Q: What is the target, and where is the site?

A: It is a hydroxyisourate hydrolase from Actinomycetes. The site is mostly beta strands, with a neighboring loop and a bit of helix. The structures are computed, and every verdict on binding is a prediction drawn from a modeled interface, not a measurement.

Q: The target sequence is: MVLSVEVVDCSFGMAAADVGVVLTRQVGLRWRELASGRTGTDGRLAIWTEPTIDAGIYQLAVDLDGYYSILGAVPLHPRAVVEFRVADPDADLHLPLMVTSNSYLSYRGCG

The starting antibody Fv, numbered sequentially along each chain, is: VH: EVQLVESGGGLVQPGGSLRLSCAASGFSIRDDSMHWVRQAPGKGLEWVAKILPLLGTPYYADSVKGRFTISADTSKNTAYLQMNSLRAEDTAVYYCSRKVPGIRGGSNQYWGQGTLVTVSS VL: DIQMTQSPSSLSASVGDRVTITCRASQDIGGYLAWYQQKPGKAPKLLIYSAKTLASGVPSRFSGSRSGTDFTLTISSLQPEDFATYYCQQDGDDEHPTFGQGTKVEIK

Modelled complex:
Amino acid sequence: MVLSVEVVDCSFGMAAADVGVVLTRQVGLRWRELASGRTGTDGRLAIWTEPTIDAGIYQLAVDLDGYYSILGAVPLHPRAVVEFRVADPDADLHLPLMVTSNSYLSYRGCG
Amino acid sequence: EVQLVESGGGLVQPGGSLRLSCAASGFSIRDDSMHWVRQAPGKGLEWVAKILPLLGTPYYADSVKGRFTISADTSKNTAYLQMNSLRAEDTAVYYCSRKVPGIRGGSNQYWGQGTLVTVSS
Amino acid sequence: DIQMTQSPSSLSASVGDRVTITCRASQDIGGYLAWYQQKPGKAPKLLIYSAKTLASGVPSRFSGSRSGTDFTLTISSLQPEDFATYYCQQDGDDEHPTFGQGTKVEIK
Repeated sequence: MVLSVEVVDCSFGMAAADVGVVLTRQVGLRWRELASGRTGTDGRLAIWTEPTIDAGIYQLAVDLDGYYSILGAVPLHPRAVVEFRVADPDADLHLPLMVTSNSYLSYRGCG
Repeated sequence: EVQLVESGGGLVQPGGSLRLSCAASGFSIRDDSMHWVRQAPGKGLEWVAKILPLLGTPYYADSVKGRFTISADTSKNTAYLQMNSLRAEDTAVYYCSRKVPGIRGGSNQYWGQGTLVTVSS
Repeated sequence: DIQMTQSPSSLSASVGDRVTITCRASQDIGGYLAWYQQKPGKAPKLLIYSAKTLASGVPSRFSGSRSGTDFTLTISSLQPEDFATYYCQQDGDDEHPTFGQGTKVEIK
């Protein structure tokens, strides 16, 4: 599957560019890093691996400290962490993250 | 092309210090985990240390914990291994390695050519 | 730490032979196991990652398999360039990605 991530800064109504993102997967009682990257100018990042992302429990970590420090702010959440399940690895998944300096909201986007 | 170049190896006395460098090109080290792996003469591979991207969290093998420090300078695109309190058993070729499932490219592993560290009185 | 027990420590084989090398993990690592080939004086080369996936440019005579915590590297028909030392490395534990002790494949 391909995992689409989008970060939107709802304080300014704009895409959050150059935001650091790390994807991890649960293995037993531990976490394994799968991928990392940064959002583009459109606030988006497509994540895929070889072999493809399979079924399991995952975490997406988004670096809000890094993003808001450039804007001169200190966010309430230094990072946003979203734990999610991949049940059907043959289907693509879209995960928007709406952020402010004091909140974040994660949901399954419609693709 | 992805390329990793180690430097800073040499002869050092027991108890001494040495800093290894791994200059990276063809990718940004802020996006990938960087590793040090060593191989004593005639022996197998031993993982030494890693530094995670973004947060810079370091991890160490028990054999080097407290003596070695891995770090990264993203402005120079270079990873470092500071080795203190060196012992004869630290004598090895030290490899820098990139181990990342690539976004859009899958998992790749790249290795430098290695730099020899000899700890001898 | 997750201990990787690799066997055999060495083997002798002829060109054309089927060669099998195993690694057993001391605990669940999922499918996150890599196989490397190393020739004398050279850096290791990635052969297989995620237990079964061939790295780019690796010949199809190499294959990997998994059964629980047991992992196997197979060379279906050994070639002259395959005489080398082979290592497994687990990467299911993000904190300590340990290697097996290696298997030397020698010409008979």

What does the mutation VH R104L do?

A: VH Arg104, in CDR-H3, rests against target Trp48. Leucine is disfavored by the calculation, and no reliable pose emerges. Arginine's long, charged side chain may suit this spot better than a shorter, purely hydrophobic one.

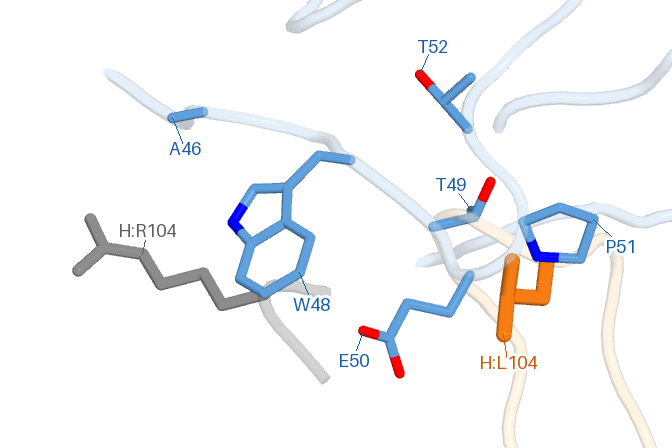
VH R104L near target Trp48 and Glu50, overlaid on the earlier pose, with the old side chain gray, the new one orange and target residues blue. Only one of the repeated predictions is pictured each time, with dashes for its possible hydrogen bonds; only those that persist from model to model count as bonds in the text.

Q: What about VH P101L with VL D91Q?

A: VH Pro101 touches target Leu34, while VL Asp91, in CDR-L3, packs and forms a salt bridge with target Arg32. The calculation favors the pair, making this the best design so far. VH Leu101 lies along target Glu33, Ala35 and Ser36, with a backbone hydrogen bond to Ser36. VL Gln91 keeps only a backbone hydrogen bond to target Arg32, and VH Lys50 gains a salt bridge with target Glu33. Replacing proline may let the loop fit the strand more closely, though either mutation could be responsible.

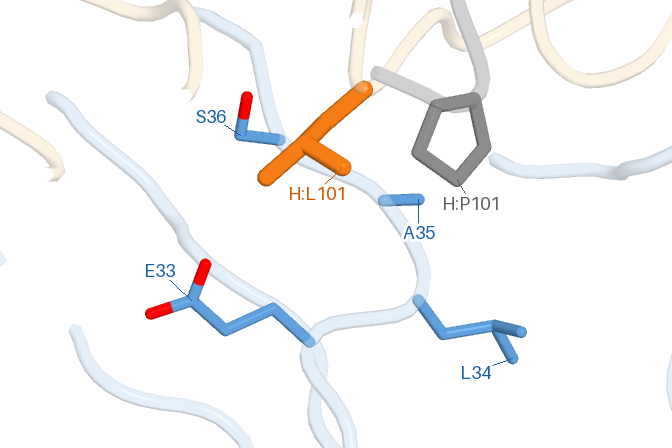
VH P101L beside target Glu33 to Ser36, with the old binder overlaid on the new pose.

Q: And VH L54Y with VL D93R?

A: VH Leu54, in CDR-H2, covers target Gly20, Val21 and Val22, and VL Asp93 forms a salt bridge with target Arg30. This design is strongly disfavored and has no dependable pose. Tyrosine may crowd the patch, and arginine would face a like charge, but their effects cannot be separated.

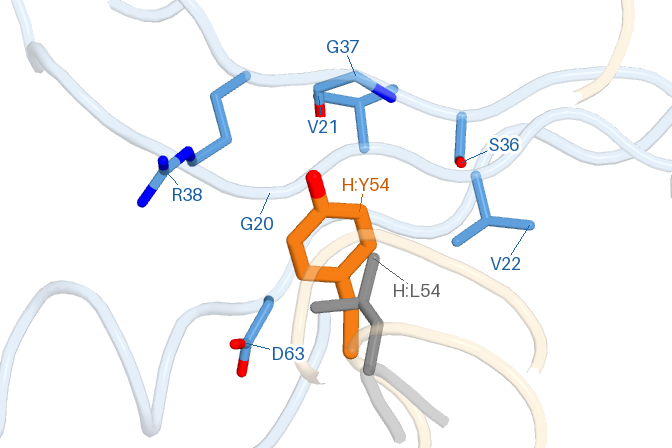
VH L54Y near target Gly20, Val21 and Val22.

Q: What if VL Q91D restores the aspartate?

A: VL Gln91 has its backbone hydrogen bond to target Arg32. The calculation is indifferent to the reversal, although the salt bridge returns. That points to VH P101L as the source of the earlier gain. Glutamine stays.

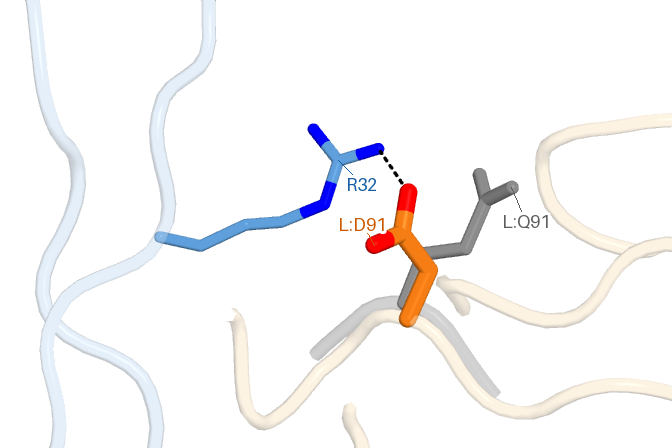
VL Q91D beside target Arg32.

Q: Suppose VH G106H accompanies VL Q91D?

A: VH Gly106, in CDR-H3, grazes target Glu50, and VL Gln91 bonds to target Arg32. The prediction is about level, so neither mutation is kept. Histidine also just brushes Glu50. The restored salt bridge and new VL contacts with target Arg30 and Trp31 bring no net benefit.

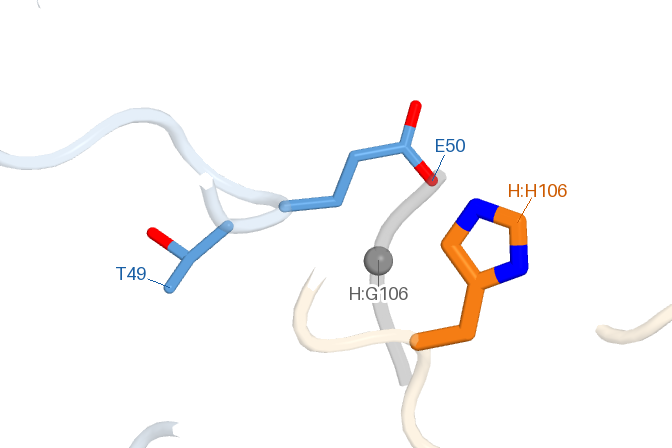
VH G106H near target Thr49 and Glu50.

Q: How does VH G106N fare?

A: It replaces the same glycine at the edge of target Glu50. Asparagine is favored by the calculation and carried forward. It makes no lasting target contact itself, but VH Gly102 and Ile103 gain backbone hydrogen bonds to target Ser36, and VH Arg104 gains one to target Glu50. It may help shape the loop, though the contacts do not explain why histidine brings no such gain.

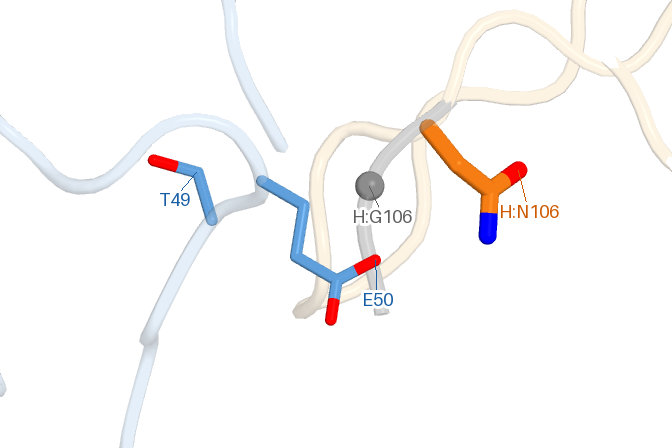
VH G106N near target Thr49 and Glu50.

Q: What happens with VH L55Y and VL Y32V?

A: VH Leu55 sits on target Val22. VL Tyr32, in CDR-L1, hydrogen-bonds to target Arg25 and packs against it, Val27, Arg32 and Leu34. The calculation heavily disfavors the pair and finds no convincing pose. Losing the broad VL ring, adding bulk in VH, or both could be the cause.

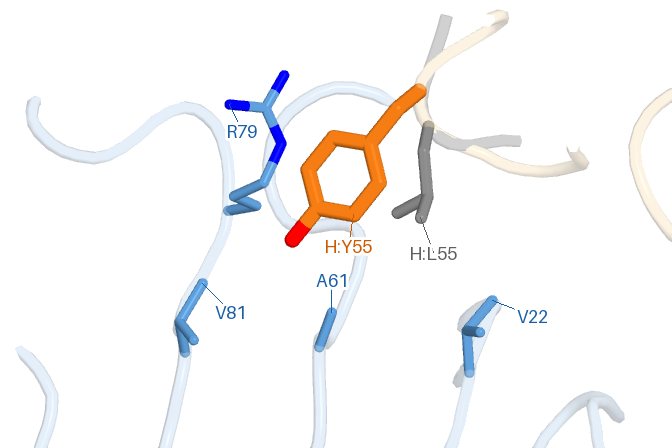
VH L55Y near target Val22, Ala61 and Arg79.

Q: And VH L52N with VL G92F?

A: VH Leu52 leans on target Val22, while VL Gly92 only skims target Val27 and Arg30 to Arg32. This combination is favored and becomes the best design so far. VH Asn52 hydrogen-bonds to target Glu33, and VL Phe92 packs on target Val27. Elsewhere, VH Arg30 gains a salt bridge with target Asp63, and VH Leu54 reaches target Ala61 and Arg79, although VL Tyr32 loses its hydrogen bond. An amide beside a carboxylate and a ring against valine both make chemical sense, so neither gets sole credit.

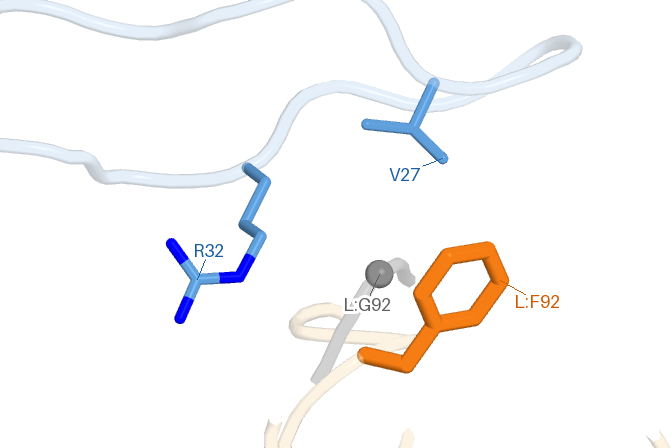
VL G92F near target Val27 and Arg32.

Q: What does VH L54Q do?

A: VH Leu54 now packs on target Gly20, Val21, Ala61 and Asp63, with a backbone hydrogen bond to Arg79. Glutamine is sharply disfavored, leaving no trustworthy pose. A polar amide is probably a poor match for this largely nonpolar patch.

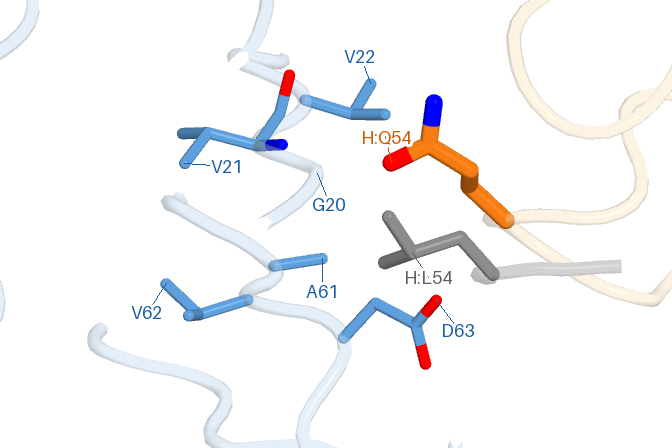
VH L54Q among target Gly20, Val21, Ala61 and Asp63.

Q: How about VH S33F/Q109D?

A: VH Ser33, in CDR-H1, is in faint contact with target Glu33, and VH Gln109 has no regular partner on the target. The calculation strongly disfavors this design, and its pose is uncertain. The ring may not fit, or the new charge may disturb CDR-H3.

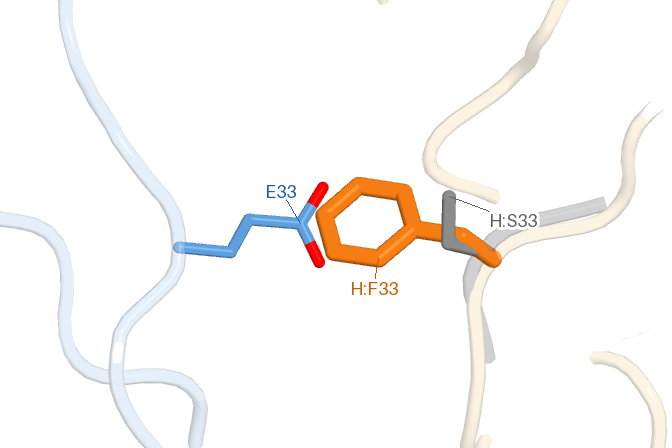
VH S33F beside target Glu33, overlaid on the earlier pose.

Q: And VH I103V/R104I?

A: VH Ile103 packs on target Leu45 and pairs its backbone with Ser36 and Trp48. VH Arg104 packs on target Trp48 and pairs its backbone with Trp48 and Glu50. The double mutation is disfavored. Both new residues keep their bonds to Trp48, and valine touches target Leu45 and Ile47, but the pair's bonds to Ser36 and Glu50 disappear, as does the packing on Trp48. Those losses seem to outweigh new hydrogen bonds elsewhere.

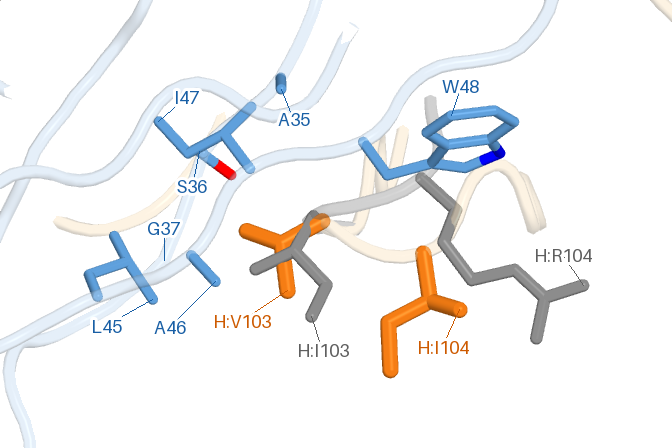
VH I103V/R104I near target Ser36, Leu45, Ile47 and Trp48.

Q: What about VH L54I?

A: VH Leu54 occupies the patch formed by target Gly20, Val21, Ala61 and Asp63. The calculation favors isoleucine, giving a new best design so far. It trades target Val21 for Val22 and keeps the other contacts, while VH Arg104 loses its backbone bond to target Trp48. Isoleucine preserves size and hydrophobicity, and its different branching may fit more snugly.

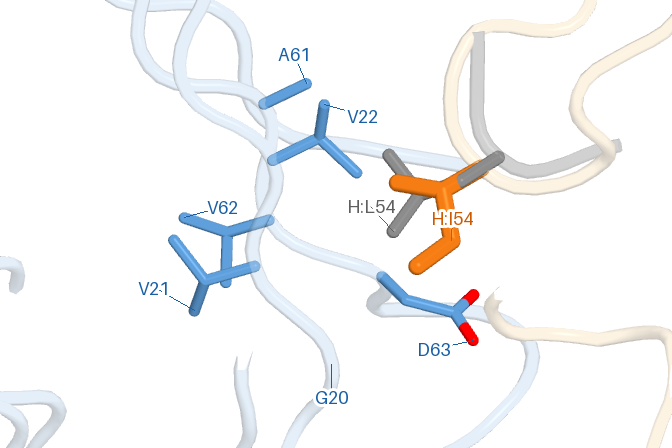
VH L54I among target Gly20, Val22, Ala61 and Asp63.

Q: What does VL Q91D do in this setting?

A: VL Gln91 by now hardly reaches target Arg32. The swap is neither favored nor disfavored, so glutamine remains. Aspartate recovers the hydrogen bond and salt bridge, but the cost of shedding water from the charges may offset them.

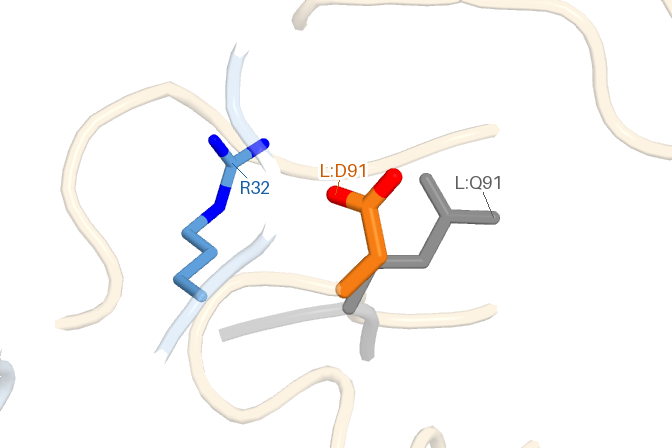
VL Q91D next to target Arg32.

Q: And VL G30Y?

A: VL Gly30, in CDR-L1, has no consistent contact with the target. Tyrosine is disfavored by a wide margin. It packs on target Val27 and Gly28, but the pose shifts. VH Arg30 leaves target Asp63 and Gly66 for Asp18 and the like-charged Arg38, and VH Ile54 loses target Ala61. The new ring apparently gains its contacts at the expense of the VH side.

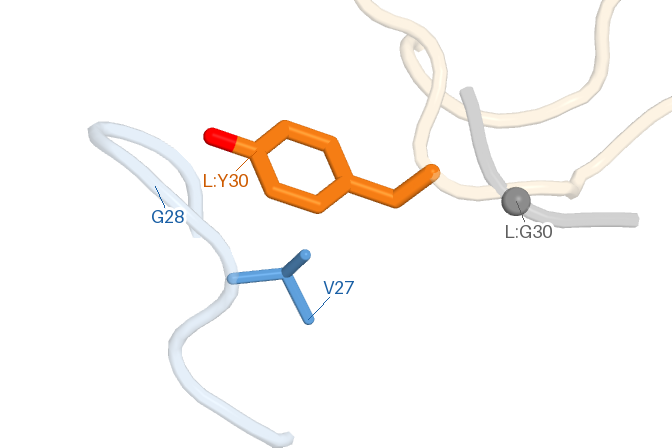
VL G30Y near target Val27 and Gly28.

Q: What comes of VH L55P/L101Y?

A: VH Leu55 covers target Val22, Thr24 and Glu33, and VH Leu101 lines target Glu33, Leu34 and Ala35. The calculation strongly disfavors the pair, with no credible pose. Proline could distort CDR-H2 and tyrosine could crowd the strand, but neither is isolated.

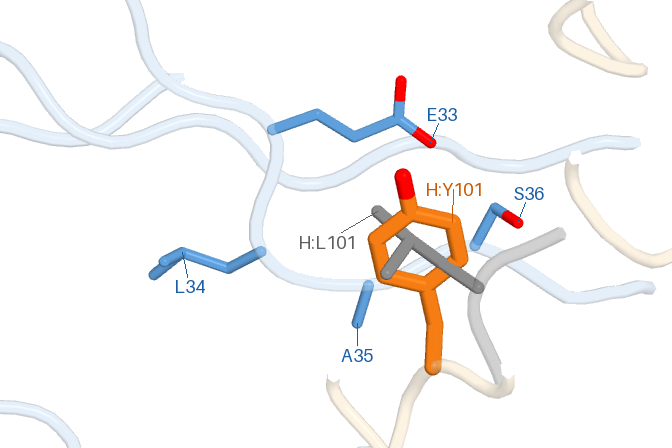
VH L101Y beside target Glu33 to Ser36.

Q: And VH S33F by itself?

A: VH Ser33 still only brushes target Glu33. Phenylalanine is heavily disfavored even alone. It packs on Glu33, but the antibody shifts, losing the VH Arg30 contacts with target Asp63 and Gly66 and the VH Ile54 contact with target Ala61. There seems to be too little room for a ring, which could also account for the result with VH Q109D.

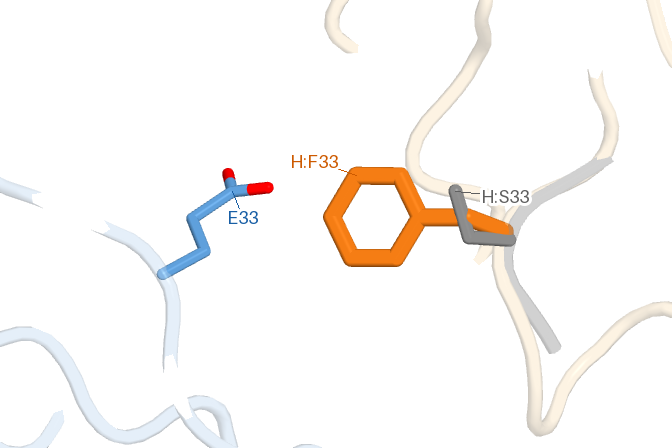
VH S33F beside target Glu33, with the old binder overlaid on the new pose.

Q: Which design is best overall?

A: It carries VH L52N/L54I/P101L/G106N and VL D91Q/G92F. The calculation favors it greatly over the start, and its interface is predicted with confidence.

Its sequence is: VH: EVQLVESGGGLVQPGGSLRLSCAASGFSIRDDSMHWVRQAPGKGLEWVAKINPILGTPYYADSVKGRFTISADTSKNTAYLQMNSLRAEDTAVYYCSRKVLGIRGNSNQYWGQGTLVTVSS VL: DIQMTQSPSSLSASVGDRVTITCRASQDIGGYLAWYQQKPGKAPKLLIYSAKTLASGVPSRFSGSRSGTDFTLTISSLQPEDFATYYCQQQFDDEHPTFGQGTKVEIK

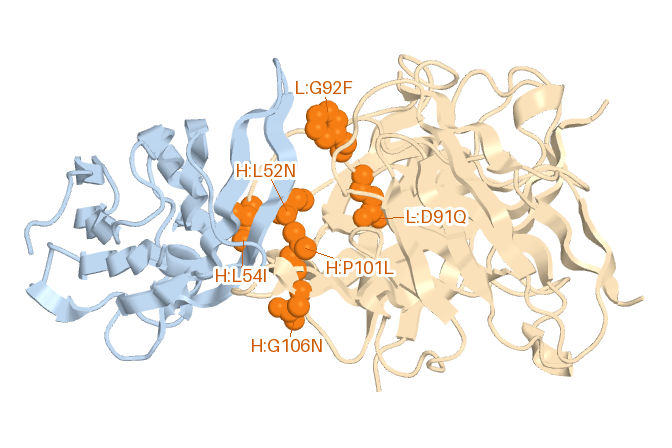
The final complex, with the target pale blue, the binder pale orange and side chains that differ from the start as orange spheres.

Q: What does this target want from a binder?

A: The predictions favor aliphatic side chains on its strands: VH Ile54 on the patch around target Gly20, Val22 and Ala61, VH Leu55 beside it, and VH Leu101 along target Glu33 to Ala35. They favor a CDR-H3 whose backbone pairs with target Ser36, Trp48 and Glu50, with Ile103 and Arg104 retained and asparagine at VH position 106.

Complementary polar groups surround these contacts in the model. VH Lys50 and Asn52 meet target Glu33, VH Arg30 meets target Asp63, VH Asp31 meets target Arg38, and VL Asp93 and Glu95 meet target Arg30. VL Tyr32 and Phe92 lay rings against target Arg32 and Val27, respectively, though the individual worth of these contacts is unresolved. VL position 91 accepts glutamine or aspartate.

The predictions argue against glutamine at VH position 54, leucine at VH position 104, and bulky rings at VH position 33 or VL position 30, where a new contact comes with a shift of the whole pose.